The starting design is a 94-residue helical minibinder, and its target is bL21, a protein of the bacterial large ribosomal subunit.

Target sequence: MYAVFANGGKQYKAQVGDTLFLEKIDQDVDSEVTFDQVLLVSDDNNKITVGNPTVAGATIKAKIEKQGKEKKVVTFKYKAKKHYHTKQGHRQPYTRVSIESINV

Starting binder: GSERRRALRAELAGRLMAAARTLLRLPASPELTERVVTRMGRVFANPNLSLRQILNGARRIARRYGFAEENIDMTLIALRMVYRGFEAEVAAAQ

Folding the sequences together gives this model.
Amino acid sequence: MYAVFANGGKQYKAQVGDTLFLEKIDQDVDSEVTFDQVLLVSDDNNKITVGNPTVAGATIKAKIEKQGKEKKVVTFKYKAKKHYHTKQGHRQPYTRVSIESINV
Amino acid sequence: GSERRRALRAELAGRLMAAARTLLRLPASPELTERVVTRMGRVFANPNLSLRQILNGARRIARRYGFAEENIDMTLIALRMVYRGFEAEVAAAQ
């Protein structure tokens, strides 16, 4: 069984047991989150239900495993006459979740 | 034969259009999404195209209208799922 759901302006494909890296969700580690913007479901017989815009009654439950940030990317630019370091580091926050159930 | 094949392709095209409409909605204006899905419908309805050709055409159209690559990639996954589900449905009915 697969589902596609929307969260934070992005879409994700989920199966039970998957680990997904989502846009930051402001909830504590070990919290359960429920996603109800389910756009498409493929059942165990490959029967497809497409939402209009969502699949009514469908939810995905996930557990927050980590609140993290992507690895920092640091870029240095040299000029022969100047030794300036412009540090433009930004680490995108993310929430790692495990998919616990897909309920249709 | 030929009439049945055209009818099956038309039904498949409708299902592919519905999926594209749903998945290309983010971050869509509804008007832009409908315009893009209508253009994709011409690709979906062509009985001479393989799944690969259908997906390539849909990608090209979505890119031309400025949809984000992430949104396009997820839409193509959904189109593949719908196509394969339809194939299984047709095979089971035989």

The binder rests helices 1 and 4 against the target's strands and nearby loops. From helix 1, Thr22, Leu23 and Arg25 reach a patch that includes target Gln11, Leu39, Val50 and Pro53. From helix 4, Glu70 and Met74 lie along target Lys10 to Lys13, while Met81 meets target Tyr2 and Leu40. All structures and binding effects here are computed, not measured.

Each round edits the best design so far, called the template.

## Round 1: Phe86 to His

Binder Phe86, on helix 4, has no lasting contact with the target. Does changing it to His do anything to binding at all?

Prediction: Yes, it weakens it. The variant cannot be placed reliably on the target, so contacts offer no explanation. Phe86 may help support the binder's own fold.

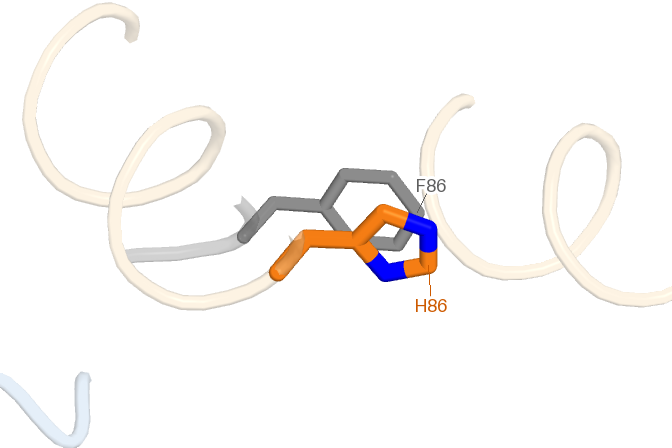
Phe86 to His, with the old side chain gray and the new one orange; target residues, blue in close-ups, are too distant to appear here. Throughout, dashed lines are the polar contacts of just the one model drawn; only those that persist from model to model count as bonds in the text.

## Round 2: Leu23 to Ser

On helix 1, Leu23 hydrogen-bonds through its backbone to target Gln11. Does Ser here reduce the binder's affinity?

Prediction: Yes, affinity seems to fall sharply. No dependable binding arrangement emerges. Ser has the same backbone atoms, which suggests that the greasy Leu side chain matters in its own right.

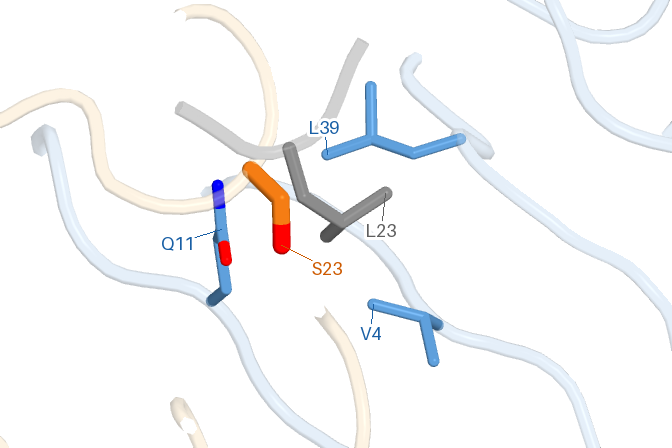
Leu23 to Ser, beside target Val4, Gln11 and Leu39.

## Round 3: Gly85 to Leu

Gly85, on helix 4, just brushes target Asn46 and Ile48. Is an edit to Leu worth it?

Prediction: Probably not; binding is expected to fall. Where the variant sits is uncertain. There may be too little room for a side chain where the helix passes the target.

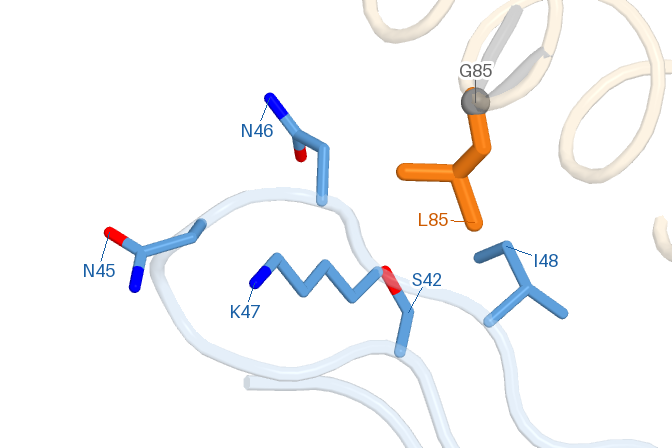
Gly85 to Leu, overlaid on the template's pose near target Ser42, Asn46 and Ile48.

## Round 4: Gly85 to Pro

The same Gly85, at the edge of target Asn46 and Ile48, now becomes Pro. Does binding go up, go down or stay flat?

Prediction: Down, by a lot, with no clear placement on the target. Pro adds bulk, as Leu does, and also lacks the backbone NH used in helical hydrogen bonds, so it probably distorts helix 4.

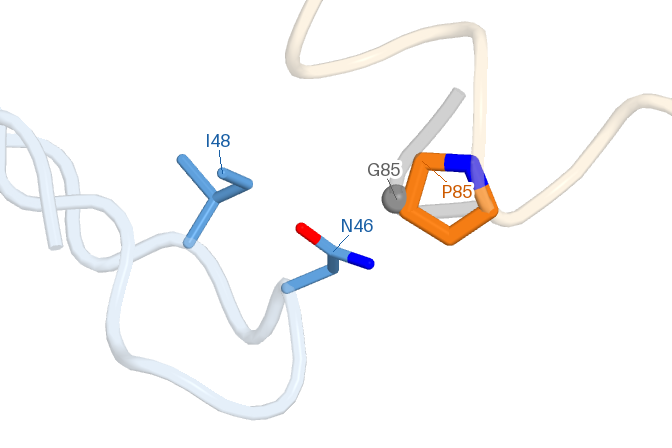
Gly85 to Pro, with target Asn46 and Ile48.

## Round 5: Glu70 to Lys

Glu70, on helix 4, lies against target Lys10. Were the binder to carry Lys here, how would it fare?

Prediction: Likely worse than the template. The new contacts are unresolved, but the edit swaps a negative charge for a positive one beside a target lysine, making repulsion a plausible cause.

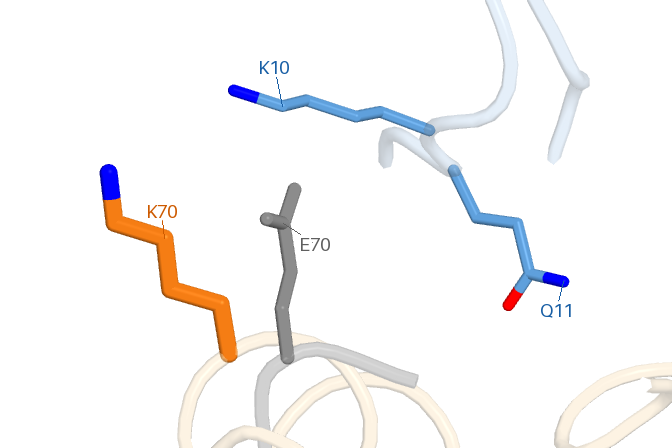
Glu70 to Lys, near target Lys10 and Gln11.

## Round 6: Thr22 to Val

Thr22, on helix 1, nestles against target Leu39 and Val50 and hydrogen-bonds to the backbone of target Gly51. Could Val cost the binder some grip?

Prediction: No, the modelled grip stays about the same, and the template keeps Thr. Val loses the hydrogen bond but still presses on Leu39 and Val50. Their shared branched shape seems to count for more than the hydroxyl.

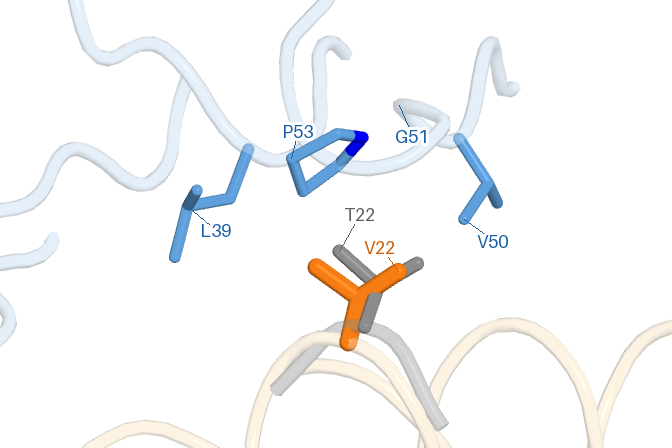
Thr22 to Val, among target Leu39, Val50, Gly51 and Pro53.

## Round 7: Val82 to Ile

Val82, on helix 4, grazes target Leu40, Ile48 and Val50. Does an edit to Ile make any difference?

Prediction: Yes, it weakens computed binding and leaves the binder's position in doubt. Ile suits these hydrophobic neighbours chemically, so the trouble may be finding space for its extra carbon.

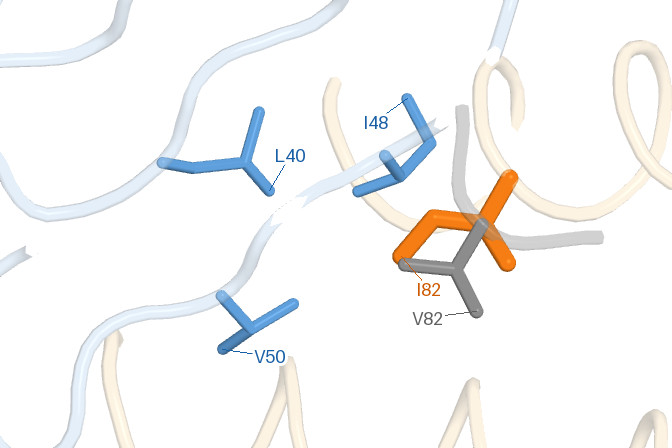
Val82 to Ile, facing target Leu40, Ile48 and Val50.

## Round 8: Met74 to His

Met74, on helix 4, stretches across target Val4, Gln11, Tyr12 and Lys13. Does replacing it with His lower affinity?

Prediction: Yes, affinity seems to decrease, and no convincing complex forms. A rigid, polar ring probably cannot follow the strand surface as flexible, hydrophobic Met does.

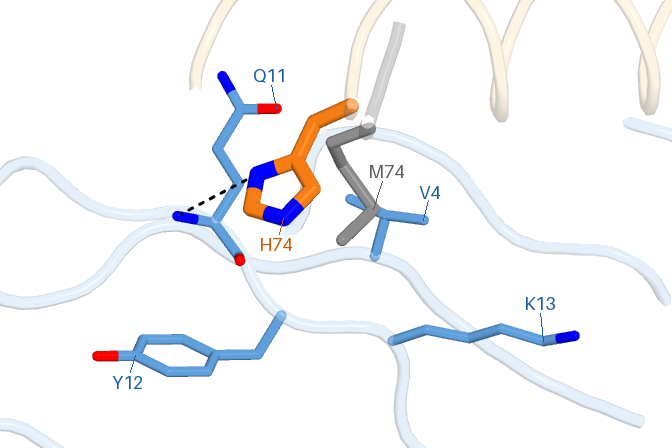
Met74 to His, with target Val4, Gln11, Tyr12 and Lys13.

## Round 9: Val82 to Phe

Binder Val82 makes only glancing contact with target Leu40, Ile48 and Val50. Would Phe be worth having?

Prediction: Probably not; a loss of binding is expected. This variant also lacks a trustworthy fit. With both Ile and Phe faring worse, light contact here apparently does not mean spare room.

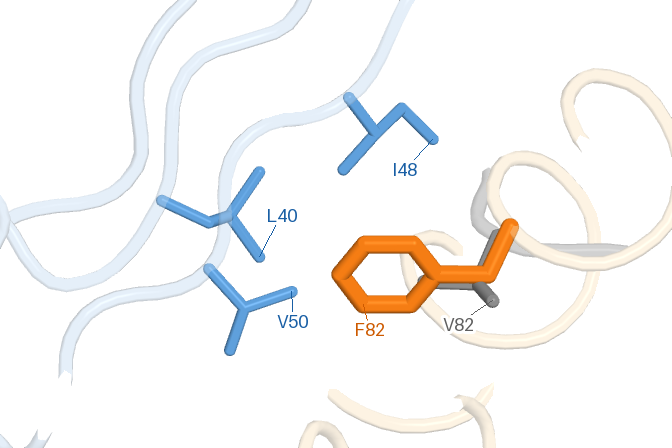
Val82 to Phe, beside target Leu40, Ile48 and Val50.

## Round 10: Arg80 to Glu

Arg80 sits on helix 4 without consistently touching the target. With Glu in its place, is binding up, down or flat?

Prediction: Up, and Glu80 joins the template. It makes no regular contact either, so the gain has no direct explanation. A more negative binder might suit this lysine-rich target from a distance.

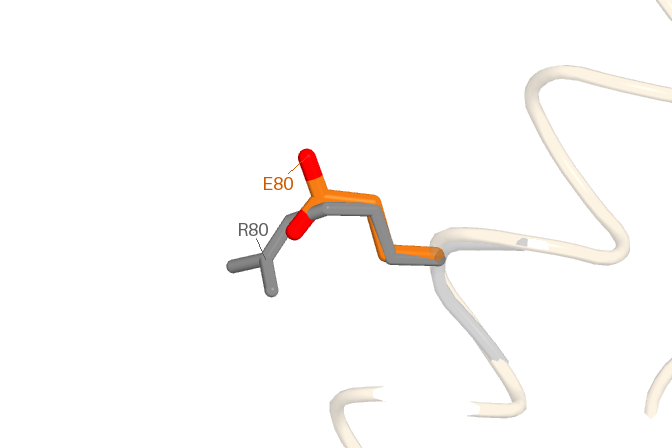
Arg80 to Glu, with no target residue near enough to draw.

## Round 11: Leu23 to Phe

Back on helix 1, Leu23 has its backbone hydrogen bond to target Gln11. How would a binder carrying Phe here compare?

Prediction: Likely far worse than the template, with no settled position on the target. Since small, polar Ser and large, aromatic Phe both fare so poorly, the site probably needs Leu's particular size and shape.

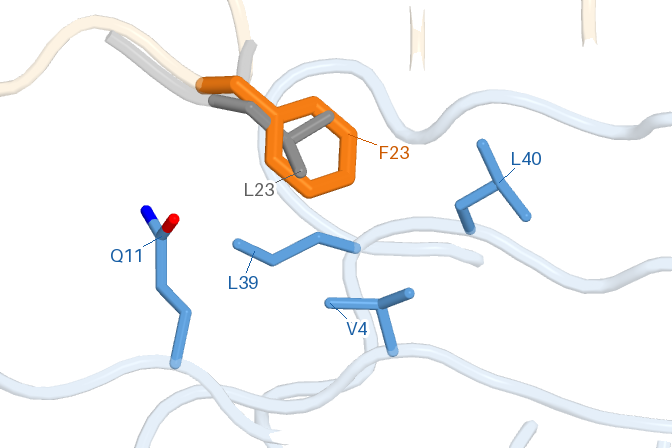
Leu23 to Phe, near target Val4, Gln11, Leu39 and Leu40.

## Round 12: Leu26 to Thr

Leu26, on helix 1, skims Gly9 in a target loop. Could an edit to Thr loosen the binder's hold?

Prediction: No, the modelled hold tightens, and Thr26 is carried forward. It has no persistent target contact, leaving the reason unclear. A smaller, more polar residue may sit more comfortably at the rim of the interface.

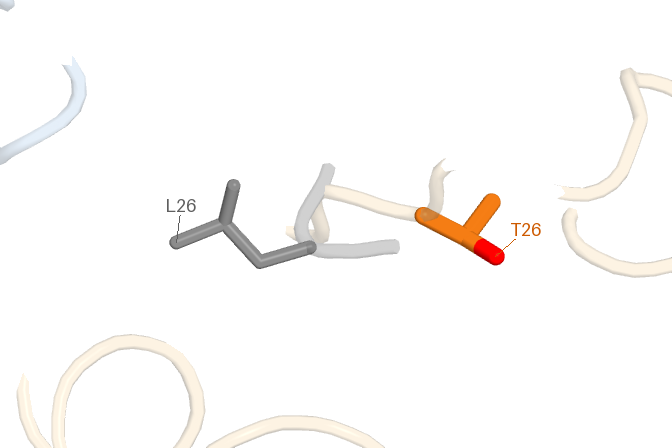
Leu26 to Thr, with the old binder overlaid on the new pose and no target residue in range.

## Round 13: Asp73 to Glu

Asp73, on helix 4, has no regular partner on the target. Does lengthening it to Glu affect binding at all?

Prediction: Not really, it's neutral, and Asp stays. Glu finds no partner either and keeps the same charge, so the target probably sees little difference.

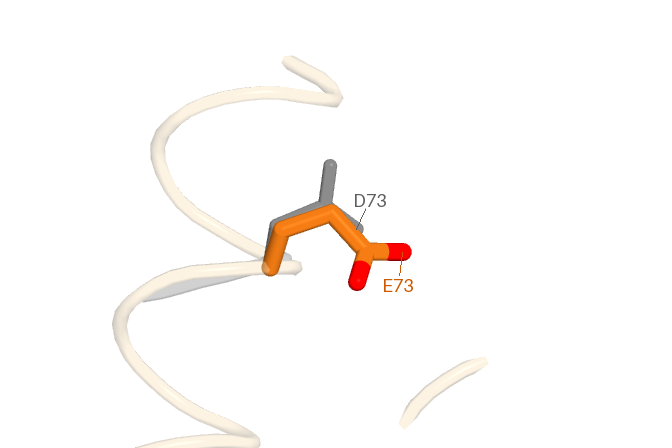
Asp73 to Glu, with the target too far away to show.

## Round 14: Arg9 to Gln

Binder Arg9, early in helix 1, does not engage the target steadily. Does Gln here reduce affinity?

Prediction: No, affinity seems steady, and the template keeps Arg. Gln also stays off the interface. Removing a positive charge is apparently not a general recipe for improvement.

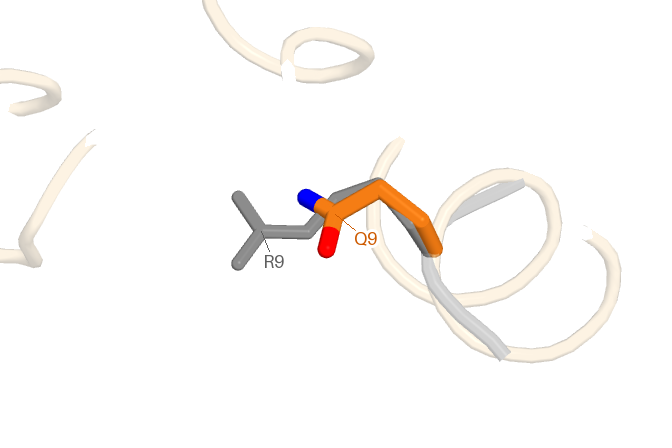
Arg9 to Gln, with no target residue close by.

## Round 15: Leu32 to His

Leu32 belongs to helix 2 and makes no sustained target contact. Is a switch to His worthwhile?

Prediction: Not for binding; little change is expected, and Leu remains. His likewise has no target partner, which probably explains the tolerance.

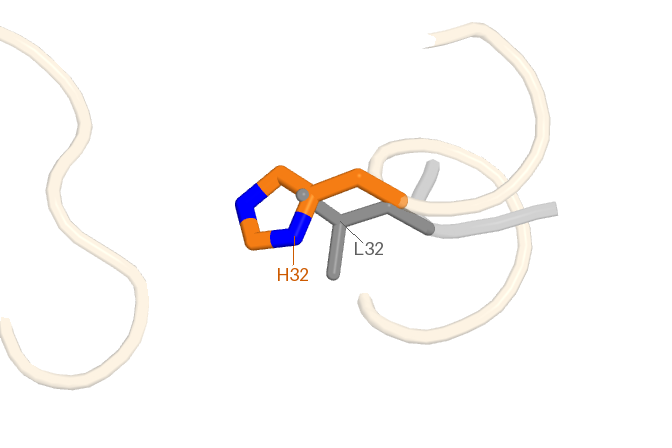
Leu32 to His, with no target residue within drawing distance.

## Round 16: Thr22 to Ala

Binder Thr22 rests on target Leu39 and Val50 and hydrogen-bonds to the Gly51 backbone. Up, down or flat: what does Ala do to binding?

Prediction: Down, steeply. Ala only grazes target Leu39, Val50, Gly51 and Pro53. Val gives up the same hydrogen bond with little effect, so lost packing is the likely cause.

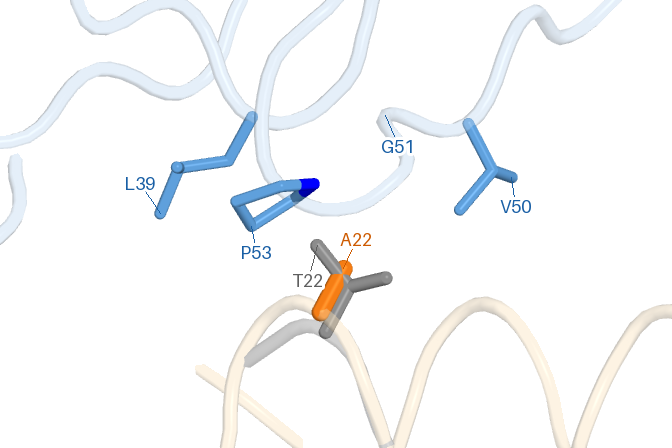
Thr22 to Ala, among target Leu39, Val50, Gly51 and Pro53.

## Round 17: Pro27 to Thr

Pro27, at the end of helix 1, has no stable contact with the target. How would the binder fare with Thr there?

Prediction: Likely on par with the template, which keeps Pro. Thr27 finds no partner itself. Elsewhere, binder Thr22 gains packing against target Gly51, and binder Arg25 hydrogen-bonds to target Asn52 and leans on Pro53, without a clear benefit.

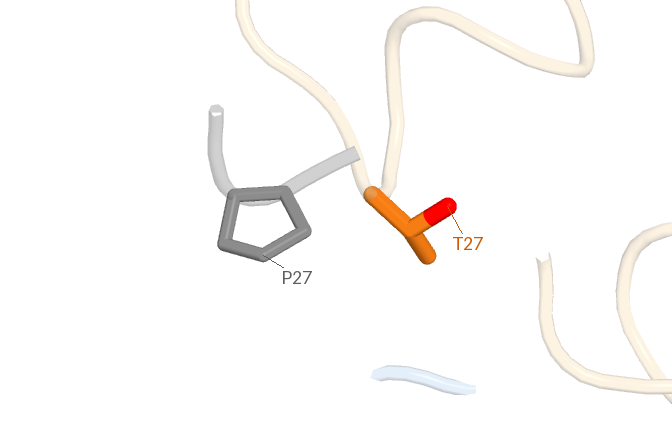
Pro27 to Thr, with the old binder overlaid on the new pose and no target residue nearby.

## Round 18: Pro27 to Tyr

Binder Pro27 still lacks a steady target partner. Could an edit to Tyr cost some grip?

Prediction: No, the modelled grip tightens, and Tyr27 enters the template. It packs against target Gln11 and hydrogen-bonds to it. Binder Leu23 now packs on Gln11 too, Thr26 hydrogen-bonds to it, and Thr22 settles against target Gly51. In exchange, binder Asn71 loses its hydrogen bond to Gln11, and Met74 its packing on target Val4. Tyr's long, hydroxyl-tipped side chain probably spans a gap that Pro and Thr cannot.

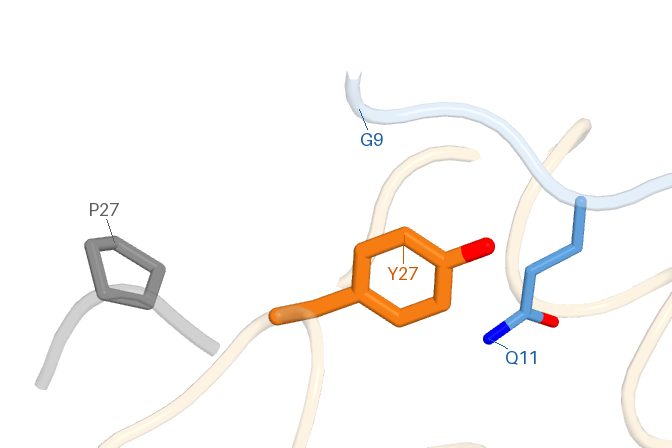
Pro27 to Tyr, with the old binder overlaid on the new pose beside target Gly9 and Gln11.

## What this target wants

The best design carries Arg80 to Glu, Leu26 to Thr and Pro27 to Tyr. It is predicted to bind far better than the start, with a confidently modelled interface.

Final binder: GSERRRALRAELAGRLMAAARTLLRTYASPELTERVVTRMGRVFANPNLSLRQILNGARRIARRYGFAEENIDMTLIALEMVYRGFEAEVAAAQ

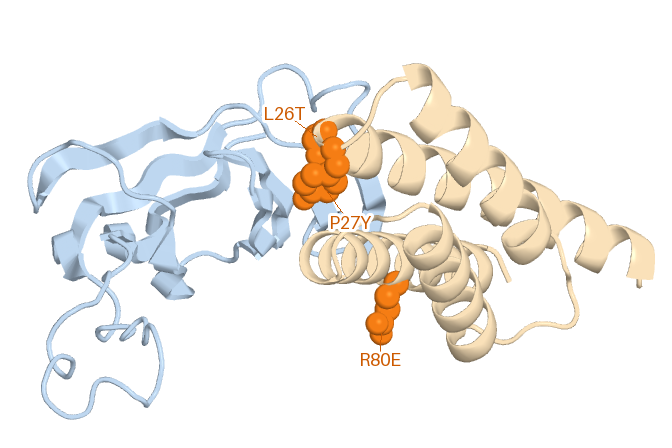
The whole final complex, with the target pale blue, the binder pale orange and the changed side chains as orange spheres.

The predictions favor a binder that surrounds target Gln11, with Leu at 23, a small polar residue such as Thr at 26, and Tyr at 27 for reach, packing and hydrogen bonding. Position 22 needs a branched side chain, Thr or Val, to cover target Leu39 and Val50, while binder Arg25 adds a hydrogen bond to target Asn52. On helix 4, flexible Met74 lies over target Gln11 and Tyr12, and Met81 covers target Leu40, though positions 25 and 81 are untested. Glu is favored over Arg at 80, despite making no steady contact.

The same predictions argue most strongly against shrinking binder position 22 to Ala, putting Ser or Phe at 23, or placing Pro at 85. They also discourage added bulk at 82 and 85, His at 74 or 86, and Lys at 70, near target Lys10.